The target is the cyclin-dependent kinases regulatory subunit.

Target sequence: MSASPHDFYYSNKYSDDRYEYRHVHVPKDLVRLIPKDRLMSEKEWRSLGIQQSQGWVHYMIHTPERHVLLFRRPLKDIICDEKNGSVKEQVN

Starting nanobody, numbered sequentially along the chain: QLQLVESGGGLVQAGGSMRLSCAASGSISDYVMGWHRQAPGKQRELVAAILNDTSSYDDSVKGRFTISRDNTKNTVYLQMNSLKVEDTAVYYCARFARSRGRWSYWGQGTQVTVSS

The predicted pose of the binder on its target:
Amino acid sequence: MSASPHDFYYSNKYSDDRYEYRHVHVPKDLVRLIPKDRLMSEKEWRSLGIQQSQGWVHYMIHTPERHVLLFRRPLKDIICDEKNGSVKEQVN
Amino acid sequence: QLQLVESGGGLVQAGGSMRLSCAASGSISDYVMGWHRQAPGKQRELVAAILNDTSSYDDSVKGRFTISRDNTKNTVYLQMNSLKVEDTAVYYCARFARSRGRWSYWGQGTQVTVSS
Repeated sequence: MSASPHDFYYSNKYSDDRYEYRHVHVPKDLVRLIPKDRLMSEKEWRSLGIQQSQGWVHYMIHTPERHVLLFRRPLKDIICDEKNGSVKEQVN
Repeated sequence: QLQLVESGGGLVQAGGSMRLSCAASGSISDYVMGWHRQAPGKQRELVAAILNDTSSYDDSVKGRFTISRDNTKNTVYLQMNSLKVEDTAVYYCARFARSRGRWSYWGQGTQVTVSS
């Protein structure tokens, strides 16, 4: 969706088998406060002004567009199909 | 309400230095603080910003200006070196409002005039 460079923009969520994802566009005035070489802690990105629910982790630096922060969180329940004997470890 | 009061402006010769201070009536810890300026006939522009130990600068002032903070005094500073006539402006301190996603809480400004 269209985003003003002066506003935060929060993408719709998308997911794979393990994680829910979203990305957030940071306002122009704050972009240079984003660390170039490390991920931001929850305290740091909340201090920057990002407002989202618990569990989100800044998980990857998006080099092509430095104003874009990439977030993920585990799906609410990581459910292994107990009948199928999933290759993933038993959660419990 | 948070109040911000700038000081330290005045007249200075080109090539000189000046330090601005911004005293806050409340905590500045874990908030983005910034210095903006407005030259005659121009739009207000962000000059420098700081979040904890991370700072950023407009390209026109990088290497010449330094933003810093003293959380125990709730004060933000702007050290301005190698001043140019083009730096002449009213300088404003501001705090970014996390709940609104924009700069809020502005000081009244302090005039900096750089003479040739």

All structures and changes in binding described here come from computational prediction, not from experiment.

## Round 1: V32->I, R98->Q, G101->R

In the starting binder, V32 in CDR1 rests on target L30, L33 and L48. In CDR3, R98 lies against target S47 and G49 with a backbone hydrogen bond to Q51, while G101 grazes H6 and F8. Predicted affinity is higher, and this becomes the reference, the design that further mutations build on.

I32 keeps L33 and L48, Q98 keeps S47 and G49, and R101 brushes S4 and F8. The pose shifts: binder N52 gains a hydrogen bond to target E44, while binder D30 loses its salt bridge to K43, and contacts with target D29 disappear. The gain may reflect this reseating as much as any one side chain.

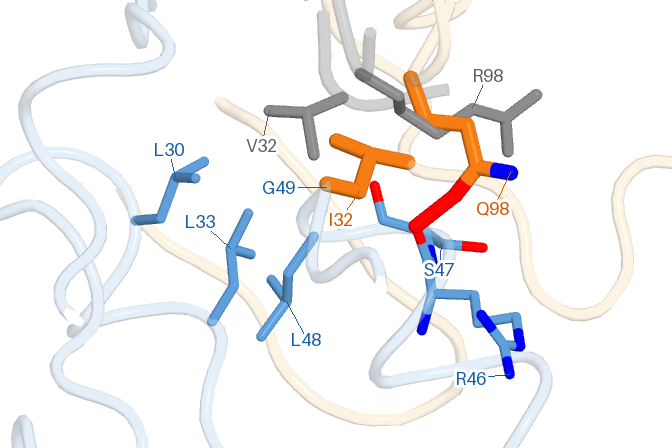
V32->I and R98->Q, with old side chains gray, new ones orange, and target residues including L33, S47 and L48 blue. Only one of the repeated predictions is pictured each time, with dashes for its possible hydrogen bonds; the text counts only contacts that most of the models share.

## Round 2: D30->L, Y31->N, T54->Y

Binder D30 leans on target K43 and makes a backbone hydrogen bond to S47, which Y31 skims. T54 in CDR2 sits on target L33. The combination is computed to be strongly unfavorable, and no reliable pose emerges. Tyrosine may be too bulky at 54, or removing the acid beside K43 may be costly.

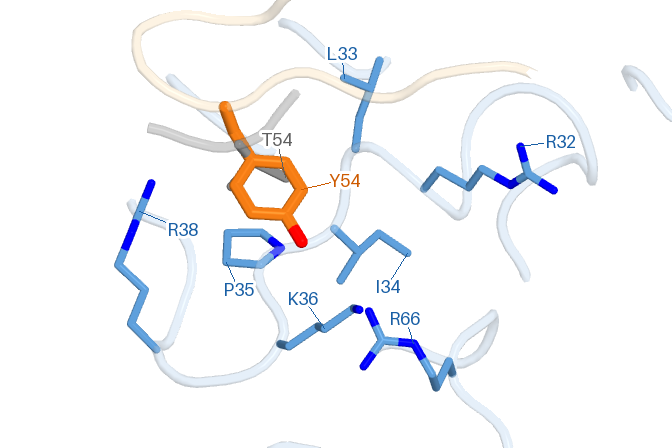
T54->Y near target L33, P35 and R38.

## Round 3: D53->E, S56->V

In CDR2, D53 forms a salt bridge with target R38, and S56 lies against target R32 and L33. The variant is far inferior by the score. Both new residues keep those partners, but binder A49 loses L33 and binder D59 loses its salt bridge to R32. Perhaps the branched valine nudges this stretch away from the target.

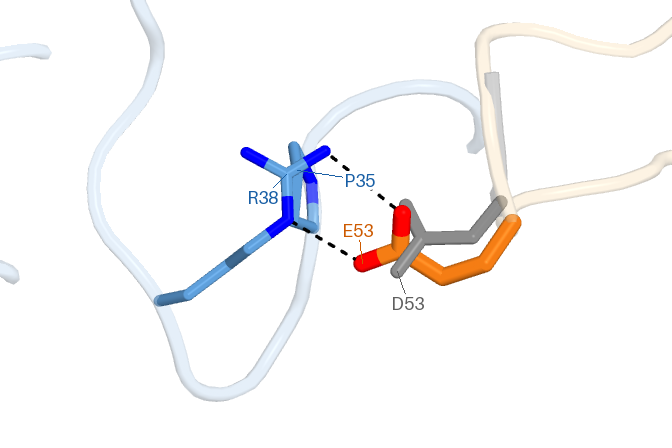
D53->E beside target P35 and R38.

## Round 4: I32->L, S55->T, W103->R

Binder I32 contacts target L33 and L48, S55 only brushes R32 and L33, and W103 in CDR3 has no consistent partner. Predicted affinity is much lower, with no dependable placement of the binder. Leucine's different branching could fit poorly, though the new charge at 103 is also a suspect.

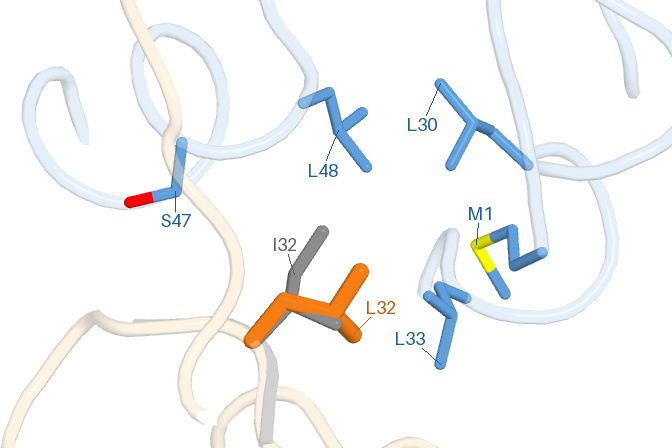
I32->L, overlaid on the reference pose, near target L30, L33 and L48.

## Round 5: A49->G, L51->T

These CDR2 residues face the target's helices, A49 touching L33 and L51 touching E44 and L48. The pair is predicted to be very harmful, and the binding mode becomes uncertain. Both mutations remove nonpolar surface, which probably leaves the target's leucines less well covered.

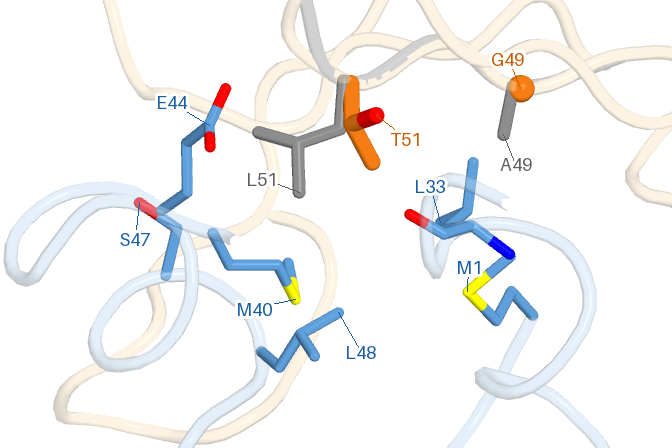
A49->G and L51->T, overlaid on the reference pose, with target L33, E44 and L48.

## Round 6: D30->S, I50->W

Binder D30 lies against target K43, close to the like-charged E44, while I50 in CDR2 has only a glancing contact with target L33. By the score the result is far inferior, and it yields no trustworthy pose. Any relief of repulsion seems outweighed, possibly because tryptophan distorts CDR2.

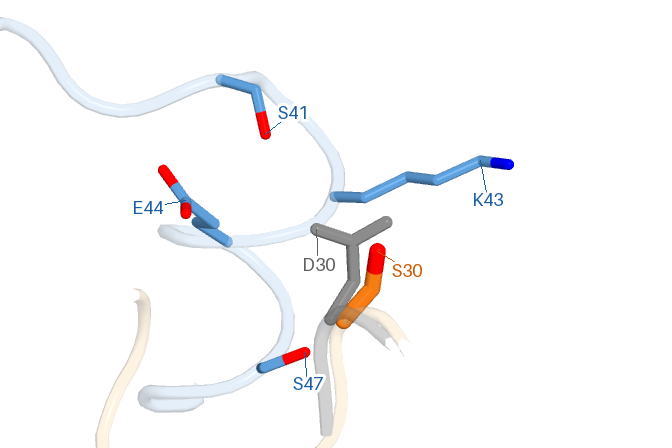
D30->S, overlaid on the reference pose, near target K43, E44 and S47.

## Round 7: Y57->E, F96->L, R101->G

Binder Y57 makes a backbone hydrogen bond to target R32. In CDR3, F96 skims target S47, and R101 skims S4 and F8. These mutations are computed to be highly unfavorable. With no credible pose the cause is unclear, although the two aromatics may help support their loops.

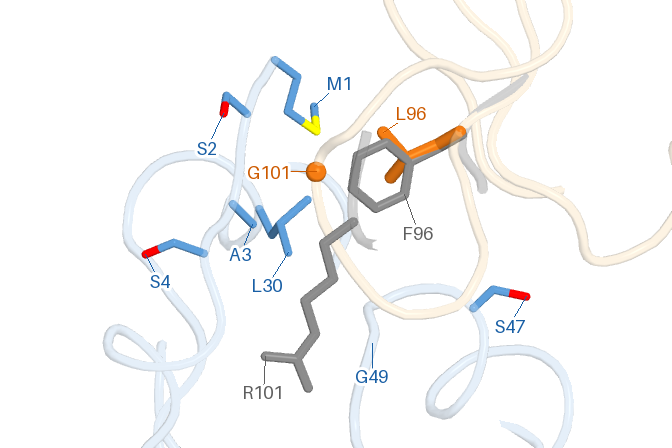
F96->L and R101->G, overlaid on the reference pose, with target S4, L30 and S47.

## Round 8: S29->I, T54->V, S56->A

S29 in CDR1 makes no lasting contact, binder T54 touches target L33, and S56 touches both R32 and L33. The set is predicted to be helpful, and all three mutations enter the reference.

V54 now spans target L33 and P35, A56 keeps R32, and I29 remains unengaged, while binder L51 loosens from L48. Exchanging threonine's hydroxyl for a methyl plausibly suits the nonpolar leucine and proline, though its share of the gain is not isolated.

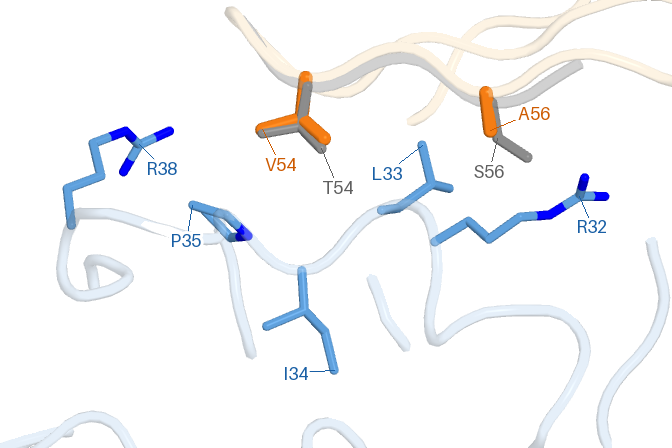
T54->V and S56->A against target R32, L33 and P35.

## Round 9: V54->T, R101->G, W103->Y

In this reference, V54 covers target L33 and P35, R101 rests on target A3 and F8, and W103 still lacks a steady partner. Predicted affinity is far lower, and the binder cannot be placed with confidence. Undoing two earlier mutations likely weakens two separate contact areas at once.

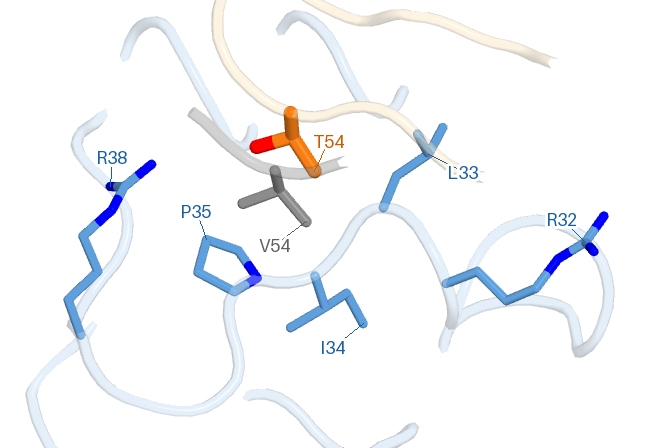
V54->T beside target L33 and P35.

## Round 10: L51->D, V54->I, F96->I

Binder L51 loosely borders target L33, M40, E44, S47 and L48. V54 sits on L33 and P35, and F96 grazes S47 and L48. The variant is markedly inferior by the score and has no well-defined pose. I suspect the aspartate, which would put a charge among nonpolar residues and near another acid.

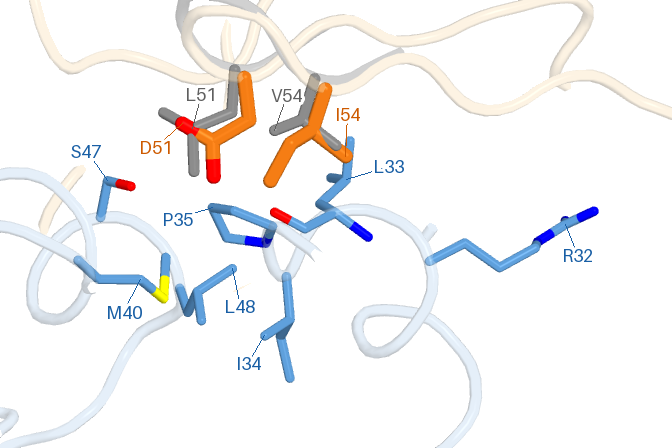
L51->D and V54->I, overlaid on the reference pose, with target L33, P35, M40 and L48.

## Round 11: V54->I, F96->W, Q98->E

Binder V54 contacts target L33 and P35, F96 lightly meets S47 and L48, and Q98 hydrogen bonds to the backbone of S47. Together the mutations are predicted to be very harmful.

I54 adds target R38, and W96 reaches L30 and hydrogen bonds to the L48 backbone, so extra contacts are no guarantee of improvement. E98 still touches S47 but loses the hydrogen bond. That may matter, since glutamate cannot donate to a backbone carbonyl as glutamine can.

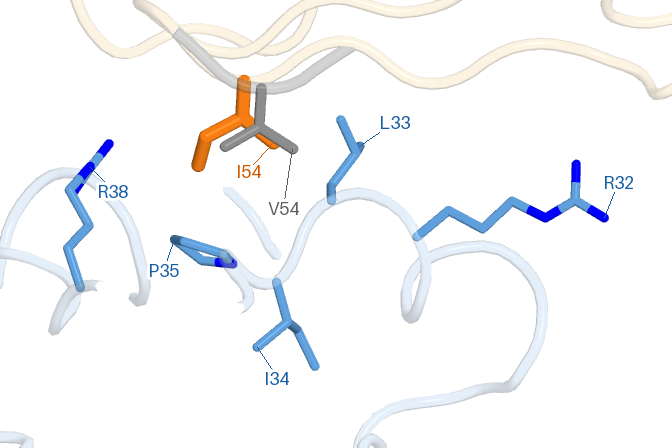
V54->I near target L33, P35 and R38.

## Round 12: I32->A, V54->D, Y57->E

Binder I32 and V54 share target L33 and also reach L48 and P35 respectively, while Y57 has its backbone hydrogen bond to R32. The outcome is computed to be strongly unfavorable, without a convincing pose. Shrinking one hydrophobic contact and charging another probably undermines the packing around L33.

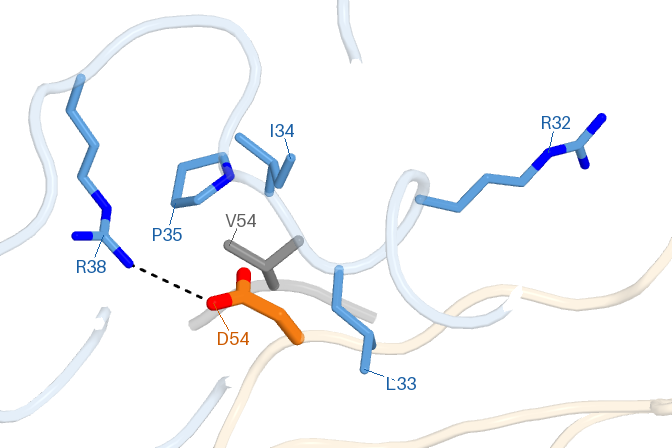
V54->D beside target R32, L33 and P35.

## Round 13: A97->S, W103->F

Neither of these CDR3 residues contacts the target consistently. The variant is superior by the score and becomes the reference.

F103 settles against target M1, while S97 stays out of contact. Elsewhere, binder F96 gains M1, R101 gains G49 and L51 gains L33. The smaller ring may let CDR3 fit more closely around the target's N-terminus, although serine could also alter the loop's shape.

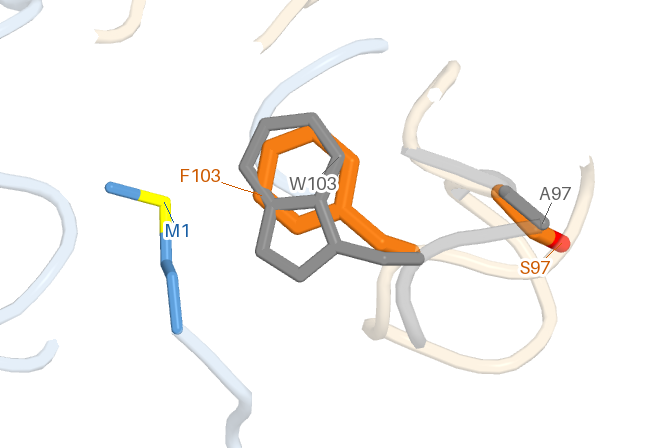
A97->S and W103->F with target M1.

## Round 14: V54->D, R101->G

Binder R101 now lies across target A3, P5, F8 and G49, hydrogen bonding to the backbones of A3 and G49. V54 remains on target L33 and P35. Predicted affinity is much lower.

D54 only skims its partners, and G101 retains just a trace of contact with F8. Binder L46 and A49 lose target M1 and L33 respectively. The lost packing likely outweighs a restored salt bridge from binder D30 to K43.

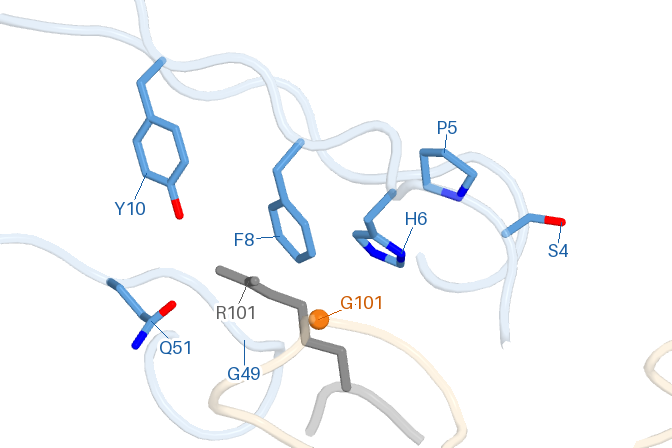
R101->G near target P5, F8 and G49.

## Round 15: I32->V, S55->T

Binder I32 bridges target L33 and L48, while S55 brushes R32 and L33. The pair is computed to be unfavorable. V32 holds only L33, and T55 merely grazes R32. Binder L51 trades L33 for L48, and R101 gains a hydrogen bond to target Y10. Isoleucine's extra carbon seems useful for spanning both leucines in this pose.

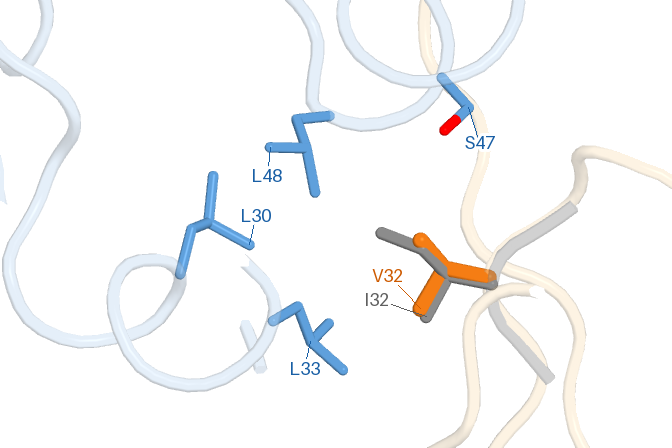
I32->V among target L30, L33 and L48.

## Round 16: S97->A, Q98->R, F103->K

In CDR3, S97 has no regular partner, Q98 lies against target R46 and S47, and F103 rests on target M1. The mutations are predicted to be severely harmful, leaving the pose unresolved. Arginine might be repelled by R46, and lysine is probably a poor substitute for a ring against methionine.

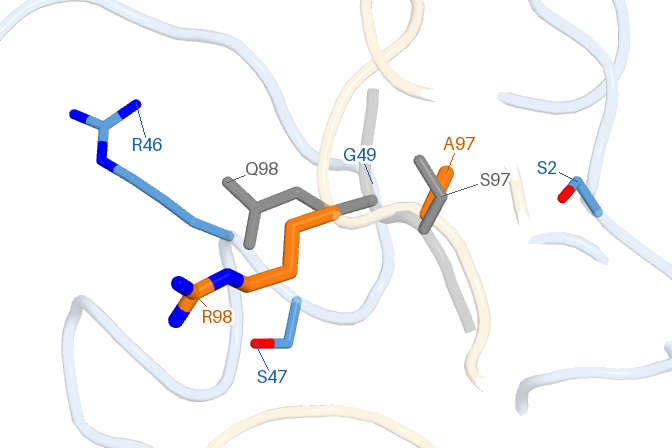
S97->A and Q98->R near target R46, S47 and G49.

## What the predictions favor

The best design is the reference from round 13, carrying S29->I, V32->I, T54->V, S56->A, A97->S, R98->Q, G101->R and W103->F. Its predicted affinity is far higher than that of the start, and its interface is modelled with confidence.

Final sequence: QLQLVESGGGLVQAGGSMRLSCAASGSIIDYIMGWHRQAPGKQRELVAAILNDVSAYDDSVKGRFTISRDNTKNTVYLQMNSLKVEDTAVYYCARFSQSRRRFSYWGQGTQVTVSS

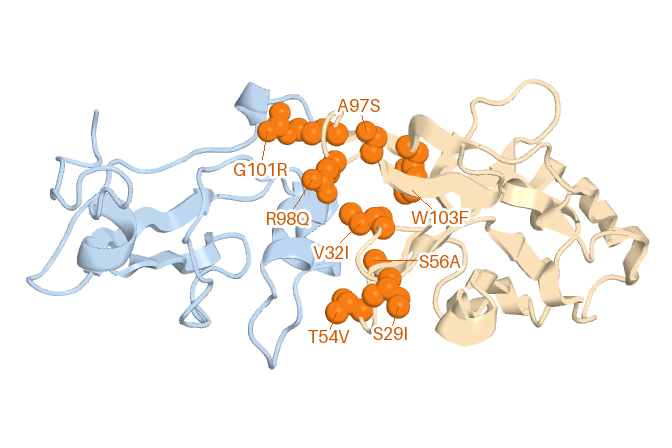
The whole final complex, with the target pale blue, the binder pale orange and side chains that differ from the start as orange spheres.

Every round changes several residues, so preferences at single positions are inferences. The predictions favor a closely fitted nonpolar surface around target L33, P35 and L48, supplied by binder I32, A49, L51 and V54, with a small residue at 56 against target R32. Polar contacts surround it: binder N52 with target E44, D53 with R38, and backbone hydrogen bonds from D30 to S47 and Y57 to R32.

In CDR3, they favor neutral glutamine at 98 beside target R46 and S47, arginine at 101 reaching across A3, P5, F8 and G49, and phenylalanines at 96 and 103 against M1.

They argue against acids at binder positions 51, 54 and 57, either charge at 98, glycine at 101 and a positive charge at 103. Even conservative swaps at 32 and 54 appear in inferior designs, which suggests that shape matters there as well as hydrophobicity.